# Antibody Fv mutations against a bacterial HEPN domain-containing protein

The target is a bacterial HEPN domain-containing protein: MSEELEIAKLWFQKAKNDLLNADNNLNAEKVPYDTVCFHCQQAAEKLLKAYLVGNKKPYPISHDLFLILEKILSLNNTAEKLRDALAILMPYAVEIRYPDDFFTPTEQDAKEARKAVNEILKWLENSMPEIFRAL

Starting Fv, numbered sequentially along each chain: VH: QVQLQESGPGLVKPSQTLSLTCSFSGFSASDIFFGVGWIRQPSGKGLEWLAHIDAGNIEDYNPSLKSRLTISKDTSKNQVSLKITSVTAADTAVYFCAHESVITSAFDYWGQGTLVTVSS VL: DIQMTQSTSSLSASVGDRVTITCRASQSISNYLNWYQQKPGKAVKLLIYSASRLESGVPSRFSGSGSGTDYTLTISSLQQEDFATYFCQQDYNNPLTFGQGTKLEIK

Computed backbone of the complex, before any changes:
Amino acid sequence: MSEELEIAKLWFQKAKNDLLNADNNLNAEKVPYDTVCFHCQQAAEKLLKAYLVGNKKPYPISHDLFLILEKILSLNNTAEKLRDALAILMPYAVEIRYPDDFFTPTEQDAKEARKAVNEILKWLENSMPEIFRAL
Amino acid sequence: QVQLQESGPGLVKPSQTLSLTCSFSGFSASDIFFGVGWIRQPSGKGLEWLAHIDAGNIEDYNPSLKSRLTISKDTSKNQVSLKITSVTAADTAVYFCAHESVITSAFDYWGQGTLVTVSS
Amino acid sequence: DIQMTQSTSSLSASVGDRVTITCRASQSISNYLNWYQQKPGKAVKLLIYSASRLESGVPSRFSGSGSGTDYTLTISSLQQEDFATYFCQQDYNNPLTFGQGTKLEIK
């Protein structure tokens, strides 16, 4: 296993931790939907970075998912399928501020965010299945 | 080892609600890749996907049936349930539950199926 | 909705034959295509996922190929236990949809 793939799997493991956090909260009696959405965005960012690292490419120092997508598209144009999923997640990036008084994610928003990450996972498995094998 | 088993009423009268339960073992409803779907097959016909539920309780439904379908899971019992309201003879089929990784969307392990007949 | 078409509903073959079953999608599905085997009284079995990847425990005589809209399941040397109905299924977009099936019968 290449050194890059080992590092990519570490990113993948961190993304899985974000998803575990999101899922545990979604199954709670009281659900902090803003926190769920945040962890979904973080998972997506880490999954995309894992892909770039696994392909021996640098990733941008950015939370802008479309910037990361552009780097991936230069390697694999099937990632275009992910654009809508990433658009759903973009509002939850750390660099994008929400006025807390005017926008609090709803249950539907959190479920859409979680579903968007599933689309990224599905694409990643189709494009780099080796990353899903244990370290 | 992964195992799934459907249970249902066998016979349901028209206009009633059909309730099905999928009991499974060998995987956890709290796994972040968890997915269970329901598929049905009318006698001598093809397979029709009905619904899917994942670890985050994200529910997906076949849009042609969505108004009549409800999927839910009970993580503590390792069970997934499907309800179909206002049944007609067209709902007569063998009903399968199947494990699906949300990653591949392939149904890699299936139950044996349970026949449900809608008849008066 | 993406329609999956298996143009052949029934196919007769003999043990030892090479058998090809085809499946066509109504739009490009980028290899998001699975193949299943169904026998009476048995659980449905996944054979091939992602168009060409063999599921664990499936004999190597089964293979999948194709791209875009056109996909093929091949059995290189038909065995007695391979007489069954075969379904393709797309997982590119919801709703997930199946082909109508191809029944493989003994000649």
């Amino acid at each position: 296993m290449s050194e890059e793939l080992e590092i990519a799997k570490l990113w993948f493991q961190k993304a899985k931790n974000d998803l575990l956090n999101a899922d545990n909260n979604l199954n709670a009696e009281k659900v902090p939907y803003d926190t769920v959405c945040f962890h979904c965005q973080q998972a997506a960012e880490k999954l995309l970075k894992a892909y770039l690292v696994g392909n021996k490419k640098p990733y941008p120092i950015s939370h802008d998912l479309f910037l990361i997508l552009e780097k991936i598209l230069s390697l694999n144009n099937t990632a275009e399928k992910l654009r809508d999923a990433l658009a759903i997640l973009m509002p939850y990036a750390v660099e994008i501020r929400y006025p807390d008084d005017f926008f609090t994610p709803t249950e539907q928003d959190a479920k859409e965010a979680r579903k968007a990450v599933n689309e990224i996972l599905k694409w990643l498995e189709n494009s780099m299945p080796e990353i899903f094998r244990a370290l | 080892q992964v195992q799934l088993q459907e249970s249902g009423p066998g016979l349901v009268k028209p206009s009633q609600t059909l309730s099905l339960t999928c009991s499974f073992s060998g995987f956890s409803a709290s796994d972040i890749f968890f997915g269970v779907g329901w598929i049905r097959q009318p006698s001598g016909k093809g397979l029709e996907w009905l619904a899917h539920i994942d670890a985050g309780n994200i529910e997906d439904y076949n849009p042609s049936l969505k108004s009549r379908l409800t999927i839910s899971k009970d993580t503590s019992k390792n069970q997934v349930s499907l309800k179909i309201t206002s049944v007609t003879a067209a709902d007569t089929a063998v009903y399968f539950c199947a494990h699906e990784s949300v990653i591949t969307s392939a149904f890699d392990y299936w139950g044996q199926g349970t026949l449900v007949t809608v008849s008066s | 909705d993406i329609q999956m078409t298996q143009s052949t509903s029934s196919l007769s073959a003999s043990v030892g034959d090479r058998v090809t079953i085809t499946c066509r999608a109504s739009q490009s599905i980028s290899n998001y295509l699975n193949w299943y085997q169904q026998k009476p009284g048995k659980a449905v079995k996944l054979l091939i996922y992602s168009a060409s990847r063999l599921e664990s425990g499936v004999p190597s005589r089964f293979s999948g190929s194709g791209s875009g809209t056109d996909y093929t399941l091949t059995i290189s040397s038909l065995q007695q236990e391979d007489f069954a109905t075969y379904f393709c299924q797309q997982d590119y977009n919801n709703p997930l949809t199946f082909g109508q099936g191809t029944k493989l019968e003994i000649k």

All structures and mutation effects described here are computational predictions rather than measurements.

## Heavy-chain I32W

Heavy-chain I32W, in CDR-H1, underperforms the starting design in silico. Isoleucine rests against target K16, L19 and L20, with a backbone hydrogen bond to R114. Tryptophan reaches target F12 but gives up L20 and that bond, while neighbouring heavy-chain F33 loses target K16. The indole may be too bulky to share this patch with the adjacent ring.

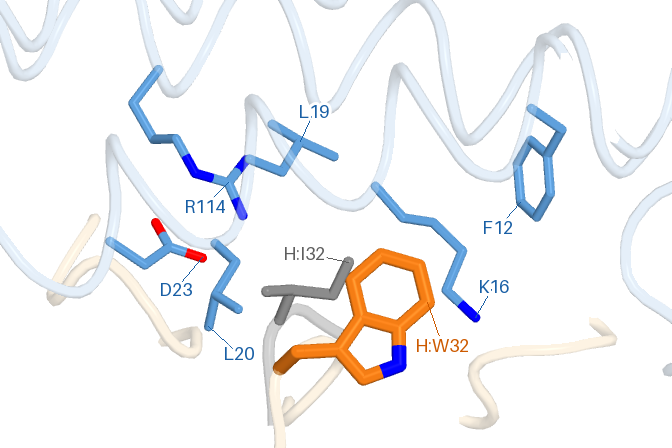
Heavy-chain I32W, with the old side chain in gray, the new one in orange and target F12, K16, L19, L20, D23 and R114 in blue. Throughout, dashed lines are the polar contacts of just the one model drawn; the text counts only contacts that most of the models share.

## Heavy-chain F33Q

The CDR-H1 candidate F33Q is predicted to bind more weakly. Phenylalanine lies against target K16, L121 and F132, whereas glutamine only grazes F12, K16 and F132. Heavy-chain I103 picks up target L121, but light-chain R53 loses its salt bridge and hydrogen bond to target E125. A polar amide is probably a poor substitute for a ring on this largely hydrophobic surface.

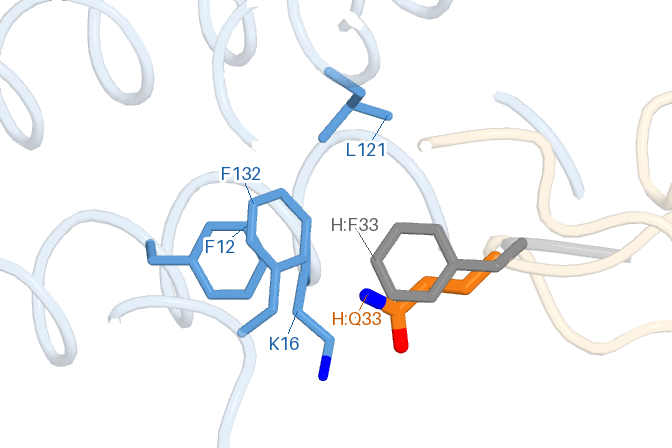
Heavy-chain F33Q beside target F12, K16, L121 and F132.

## Heavy-chain I58R

I58R, in heavy-chain CDR-H2, brings a large predicted loss. Isoleucine nestles among target K111, R114 and K115, whose long side chains offer nonpolar surface beneath their charged tips. The arginine candidate cannot be placed reliably, so its contacts are unknown, although repulsion from this basic cluster is a plausible cause.

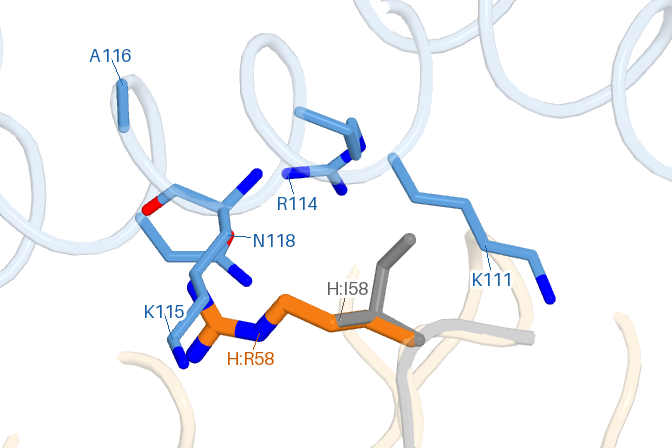
Heavy-chain I58R overlaid on the earlier design's pose, near target K111, R114, K115 and N118.

## Heavy-chain I103W

In CDR-H3, I103W is predicted to be damaging. Both side chains contact target E125 and F132, so the extra bulk brings no new partner. Elsewhere, heavy-chain F33 trades target F132 for F12, and hydrogen bonds disappear between heavy-chain I32 and target R114 and between light-chain R53 and the target E125 backbone. The large ring may be displacing its neighbours.

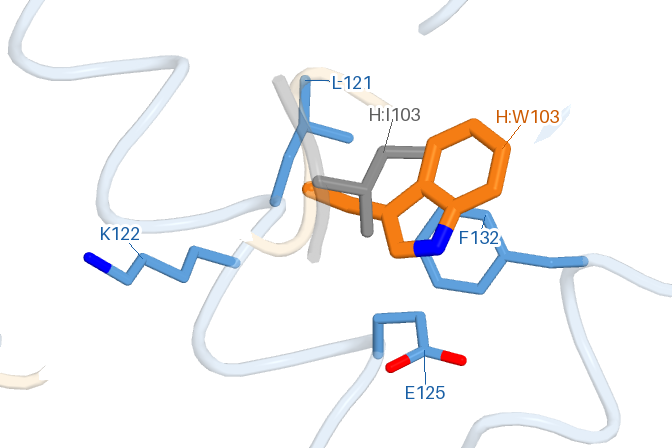
Heavy-chain I103W with target L121, K122, E125 and F132.

## Heavy-chain G56H

The G56H candidate, altered in CDR-H2, heavily underperforms in silico. Glycine only brushes target D23 and L26, and histidine yields no dependable model of the complex. The loop may rely on glycine's small size or backbone freedom, but there are no new contacts to check this against.

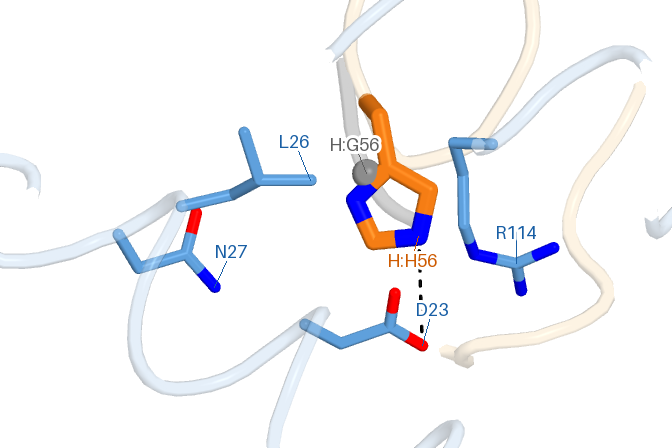
Heavy-chain G56H near target D23, L26, N27 and R114.

## Heavy-chain I103T

Heavy-chain I103T gives a predicted gain and replaces the starting design as the incumbent. Threonine keeps isoleucine's contact with target F132 but no longer leans on E125, which also loses its salt bridge to light-chain R53. These losses do not explain the gain. Taken with the tryptophan result, it suggests that a compact, partly polar side chain suits this boundary between acidic and aromatic residues.

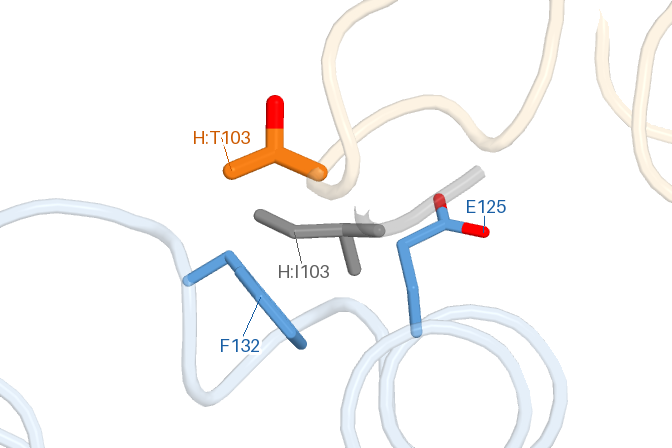
Heavy-chain I103T beside target E125 and F132, with the old binder overlaid on the new pose.

## Heavy-chain A55T

Adding A55T in CDR-H2 is predicted to weaken binding greatly. In the incumbent, alanine makes only glancing contact with target D23 and N27. Threonine forms a backbone hydrogen bond to N27, but heavy-chain I32 loses target L19 and its bond to R114, while heavy-chain F33 takes up L19. The branched side chain may disturb the seating of CDR-H1.

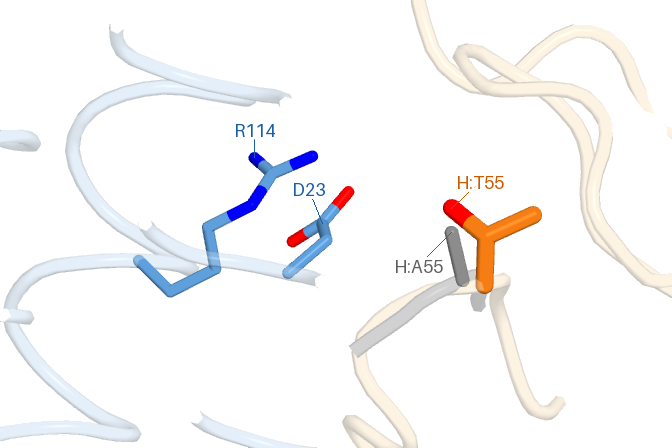
Heavy-chain A55T with target D23 and R114.

## Heavy-chain D54Y

D54Y, also in CDR-H2, outperforms the incumbent in silico and is carried forward with I103T. Aspartate hydrogen-bonds to target N118, which tyrosine merely skims, and the bond between heavy-chain N57 and target N27 also goes. The contacts leave the improvement unexplained. One possibility is that a neutral residue costs less to shield from water than a carboxylate.

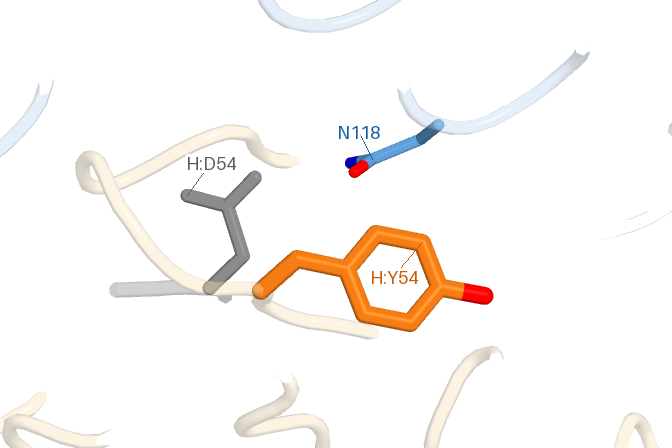
Heavy-chain D54Y next to target N118.

## Heavy-chain N57Y

A predicted loss follows from N57Y in CDR-H2. The incumbent's asparagine lightly touches target N27 and K111, while tyrosine lies against N27 and hydrogen-bonds to it. Closer contact does not account for a poorer result, though accommodating the ring might strain the loop.

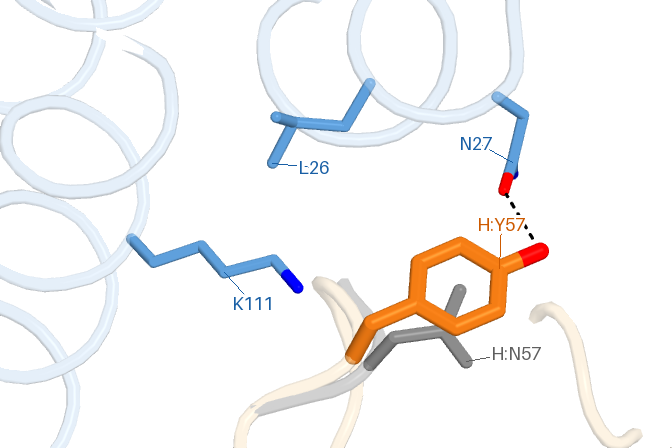
Heavy-chain N57Y among target L26, N27 and K111.

## Heavy-chain G56K

Heavy-chain G56K is predicted to be severely damaging. Where glycine scarcely reaches target D23, L26 and K111, lysine presses against D23 and L26 and hydrogen-bonds to N27. Light-chain N93 also gains a bond to target K81. Lysine beside an aspartate looks attractive, so these contacts do not explain the loss. As with histidine, the cost may lie in giving up glycine.

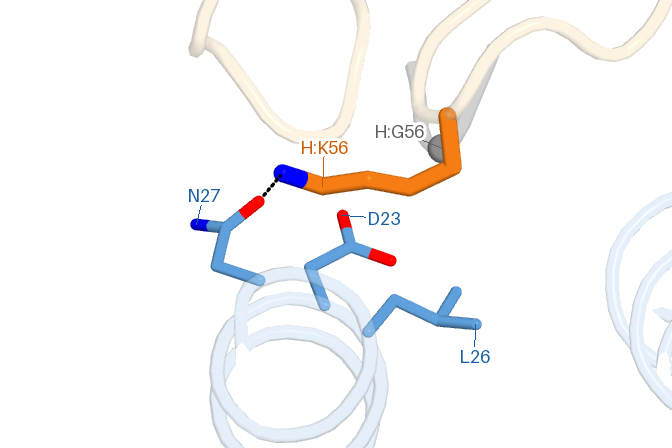
Heavy-chain G56K beside target D23, L26 and N27.

## Light-chain D91Y

With D91Y in CDR-L3, the candidate is predicted to bind more tightly and becomes the incumbent, retaining heavy-chain D54Y+I103T. Aspartate sits against target K122 and makes a backbone hydrogen bond to it, whereas tyrosine only grazes K122 and N126. Light-chain Y32 loses target K122, and light-chain S50 loses its bond to target N126.

In exchange, heavy-chain N57 gains a backbone hydrogen bond to target K111, and heavy-chain T103 bonds to target E125. The benefit may therefore be indirect, arising from a shift that seats the heavy chain better.

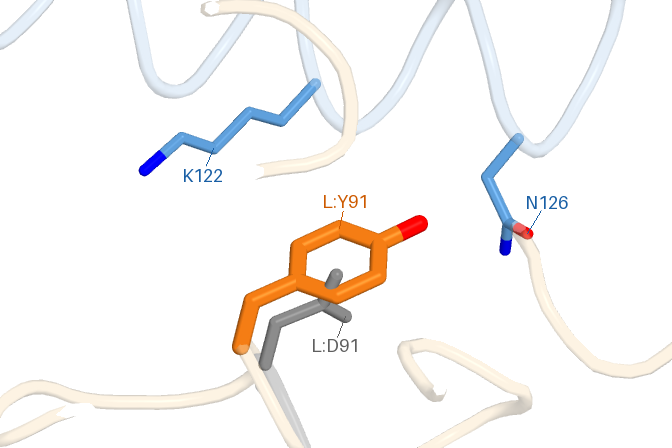
Light-chain D91Y with target K122 and N126.

## Light-chain S30P

S30P, in CDR-L1, is predicted to be tolerated but offers no advantage, so the incumbent stands. Proline preserves serine's backbone hydrogen bond to target N126, although light-chain Y32 loses contact with that residue. The backbone seems to matter more here than the serine hydroxyl.

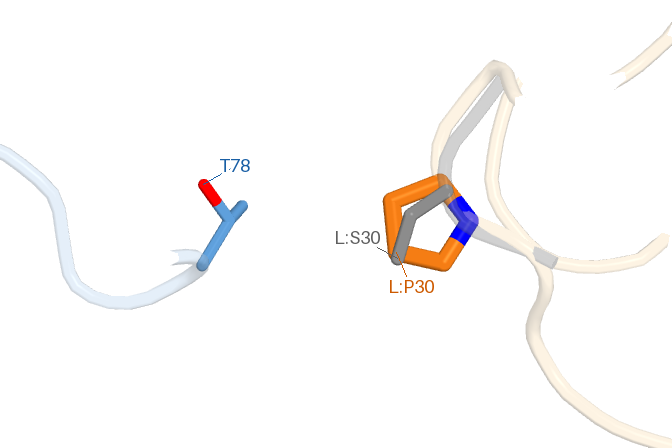
Light-chain S30P shown with target T78.

## Heavy-chain G56I

The heavy-chain G56I candidate underperforms in silico. Isoleucine turns glycine's faint contacts with target D23 and L26 into firm ones and reaches R114. Heavy-chain I32 gains target D23, but heavy-chain I58 loses target K111. The penalty is smaller than for histidine or lysine, yet losses with such different chemistries suggest that the loop needs glycine's size or flexibility.

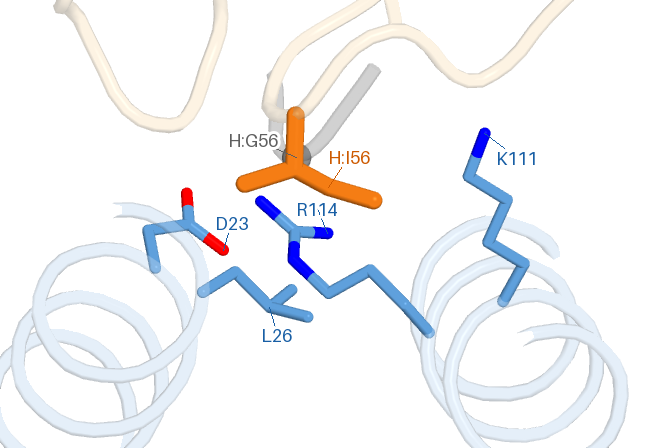
Heavy-chain G56I among target D23, L26, K111 and R114.

## Heavy-chain I32L

Predicted binding is essentially unchanged by I32L in CDR-H1, and the incumbent keeps isoleucine. Leucine covers the same target K16, L19 and L20, although the backbone bond to R114 goes and heavy-chain F33 loses target L121. That bond thus appears dispensable, making bulk or the loss of L20 a likelier reason for the tryptophan result.

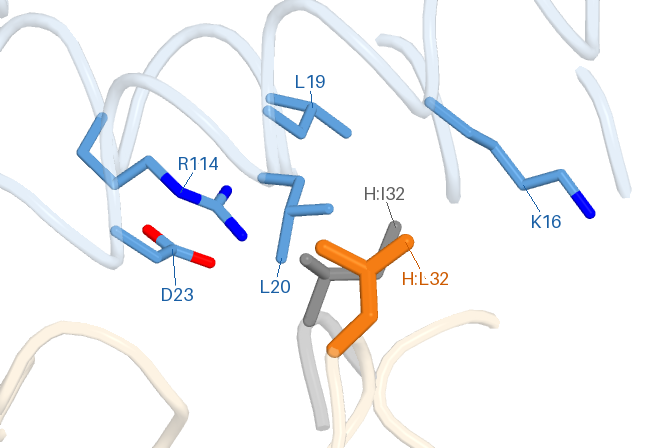
Heavy-chain I32L beside target K16, L19, L20, D23 and R114.

## Heavy-chain D54Y+I103T with light-chain D91Y

The best design combines heavy-chain D54Y+I103T with light-chain D91Y. It shows a large predicted gain over the start, and its interface is modelled with confidence.

Its sequence is: VH: QVQLQESGPGLVKPSQTLSLTCSFSGFSASDIFFGVGWIRQPSGKGLEWLAHIYAGNIEDYNPSLKSRLTISKDTSKNQVSLKITSVTAADTAVYFCAHESVTTSAFDYWGQGTLVTVSS VL: DIQMTQSTSSLSASVGDRVTITCRASQSISNYLNWYQQKPGKAVKLLIYSASRLESGVPSRFSGSGSGTDYTLTISSLQQEDFATYFCQQYYNNPLTFGQGTKLEIK

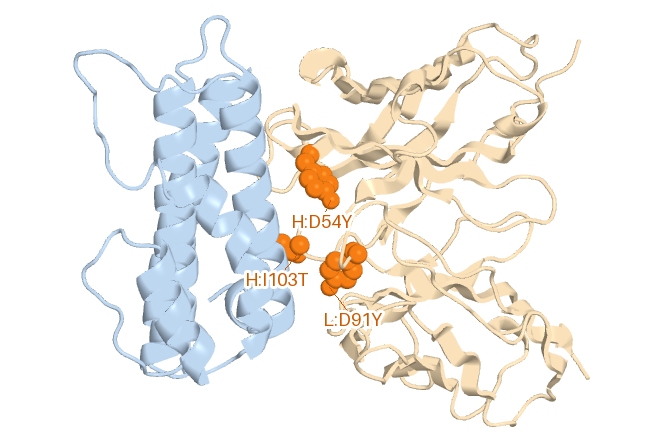
The whole complex, with the target in pale blue, the binder in pale orange and heavy-chain Y54 and T103 and light-chain Y91 as orange spheres.

On this helical site, the predictions favor a heavy-chain core of well-fitted nonpolar contacts. Position 32 suits isoleucine or leucine against target K16, L19 and L20, and position 33 suits phenylalanine against K16 and L121. Position 58 favors isoleucine among target K111, R114 and K115. At 103, compact threonine meets target L121 and F132 while hydrogen-bonding to E125.

Around this core, heavy-chain D60 forms a salt bridge with target K115, heavy-chain S105 bonds to target K122, and light-chain Y32 and Y92 rest on target K81, though none of these positions is tested by mutation. Tyrosine is preferred to aspartate at heavy-chain 54 and light-chain 91, despite making little direct contact.

Within the heavy chain, the predictions favor keeping A55, G56 and N57, and avoiding tryptophan at 32 or 103, glutamine at 33 and arginine at 58. Extra contacts alone are a poor guide, since several larger residues at 55 to 57 add them while weakening predicted binding.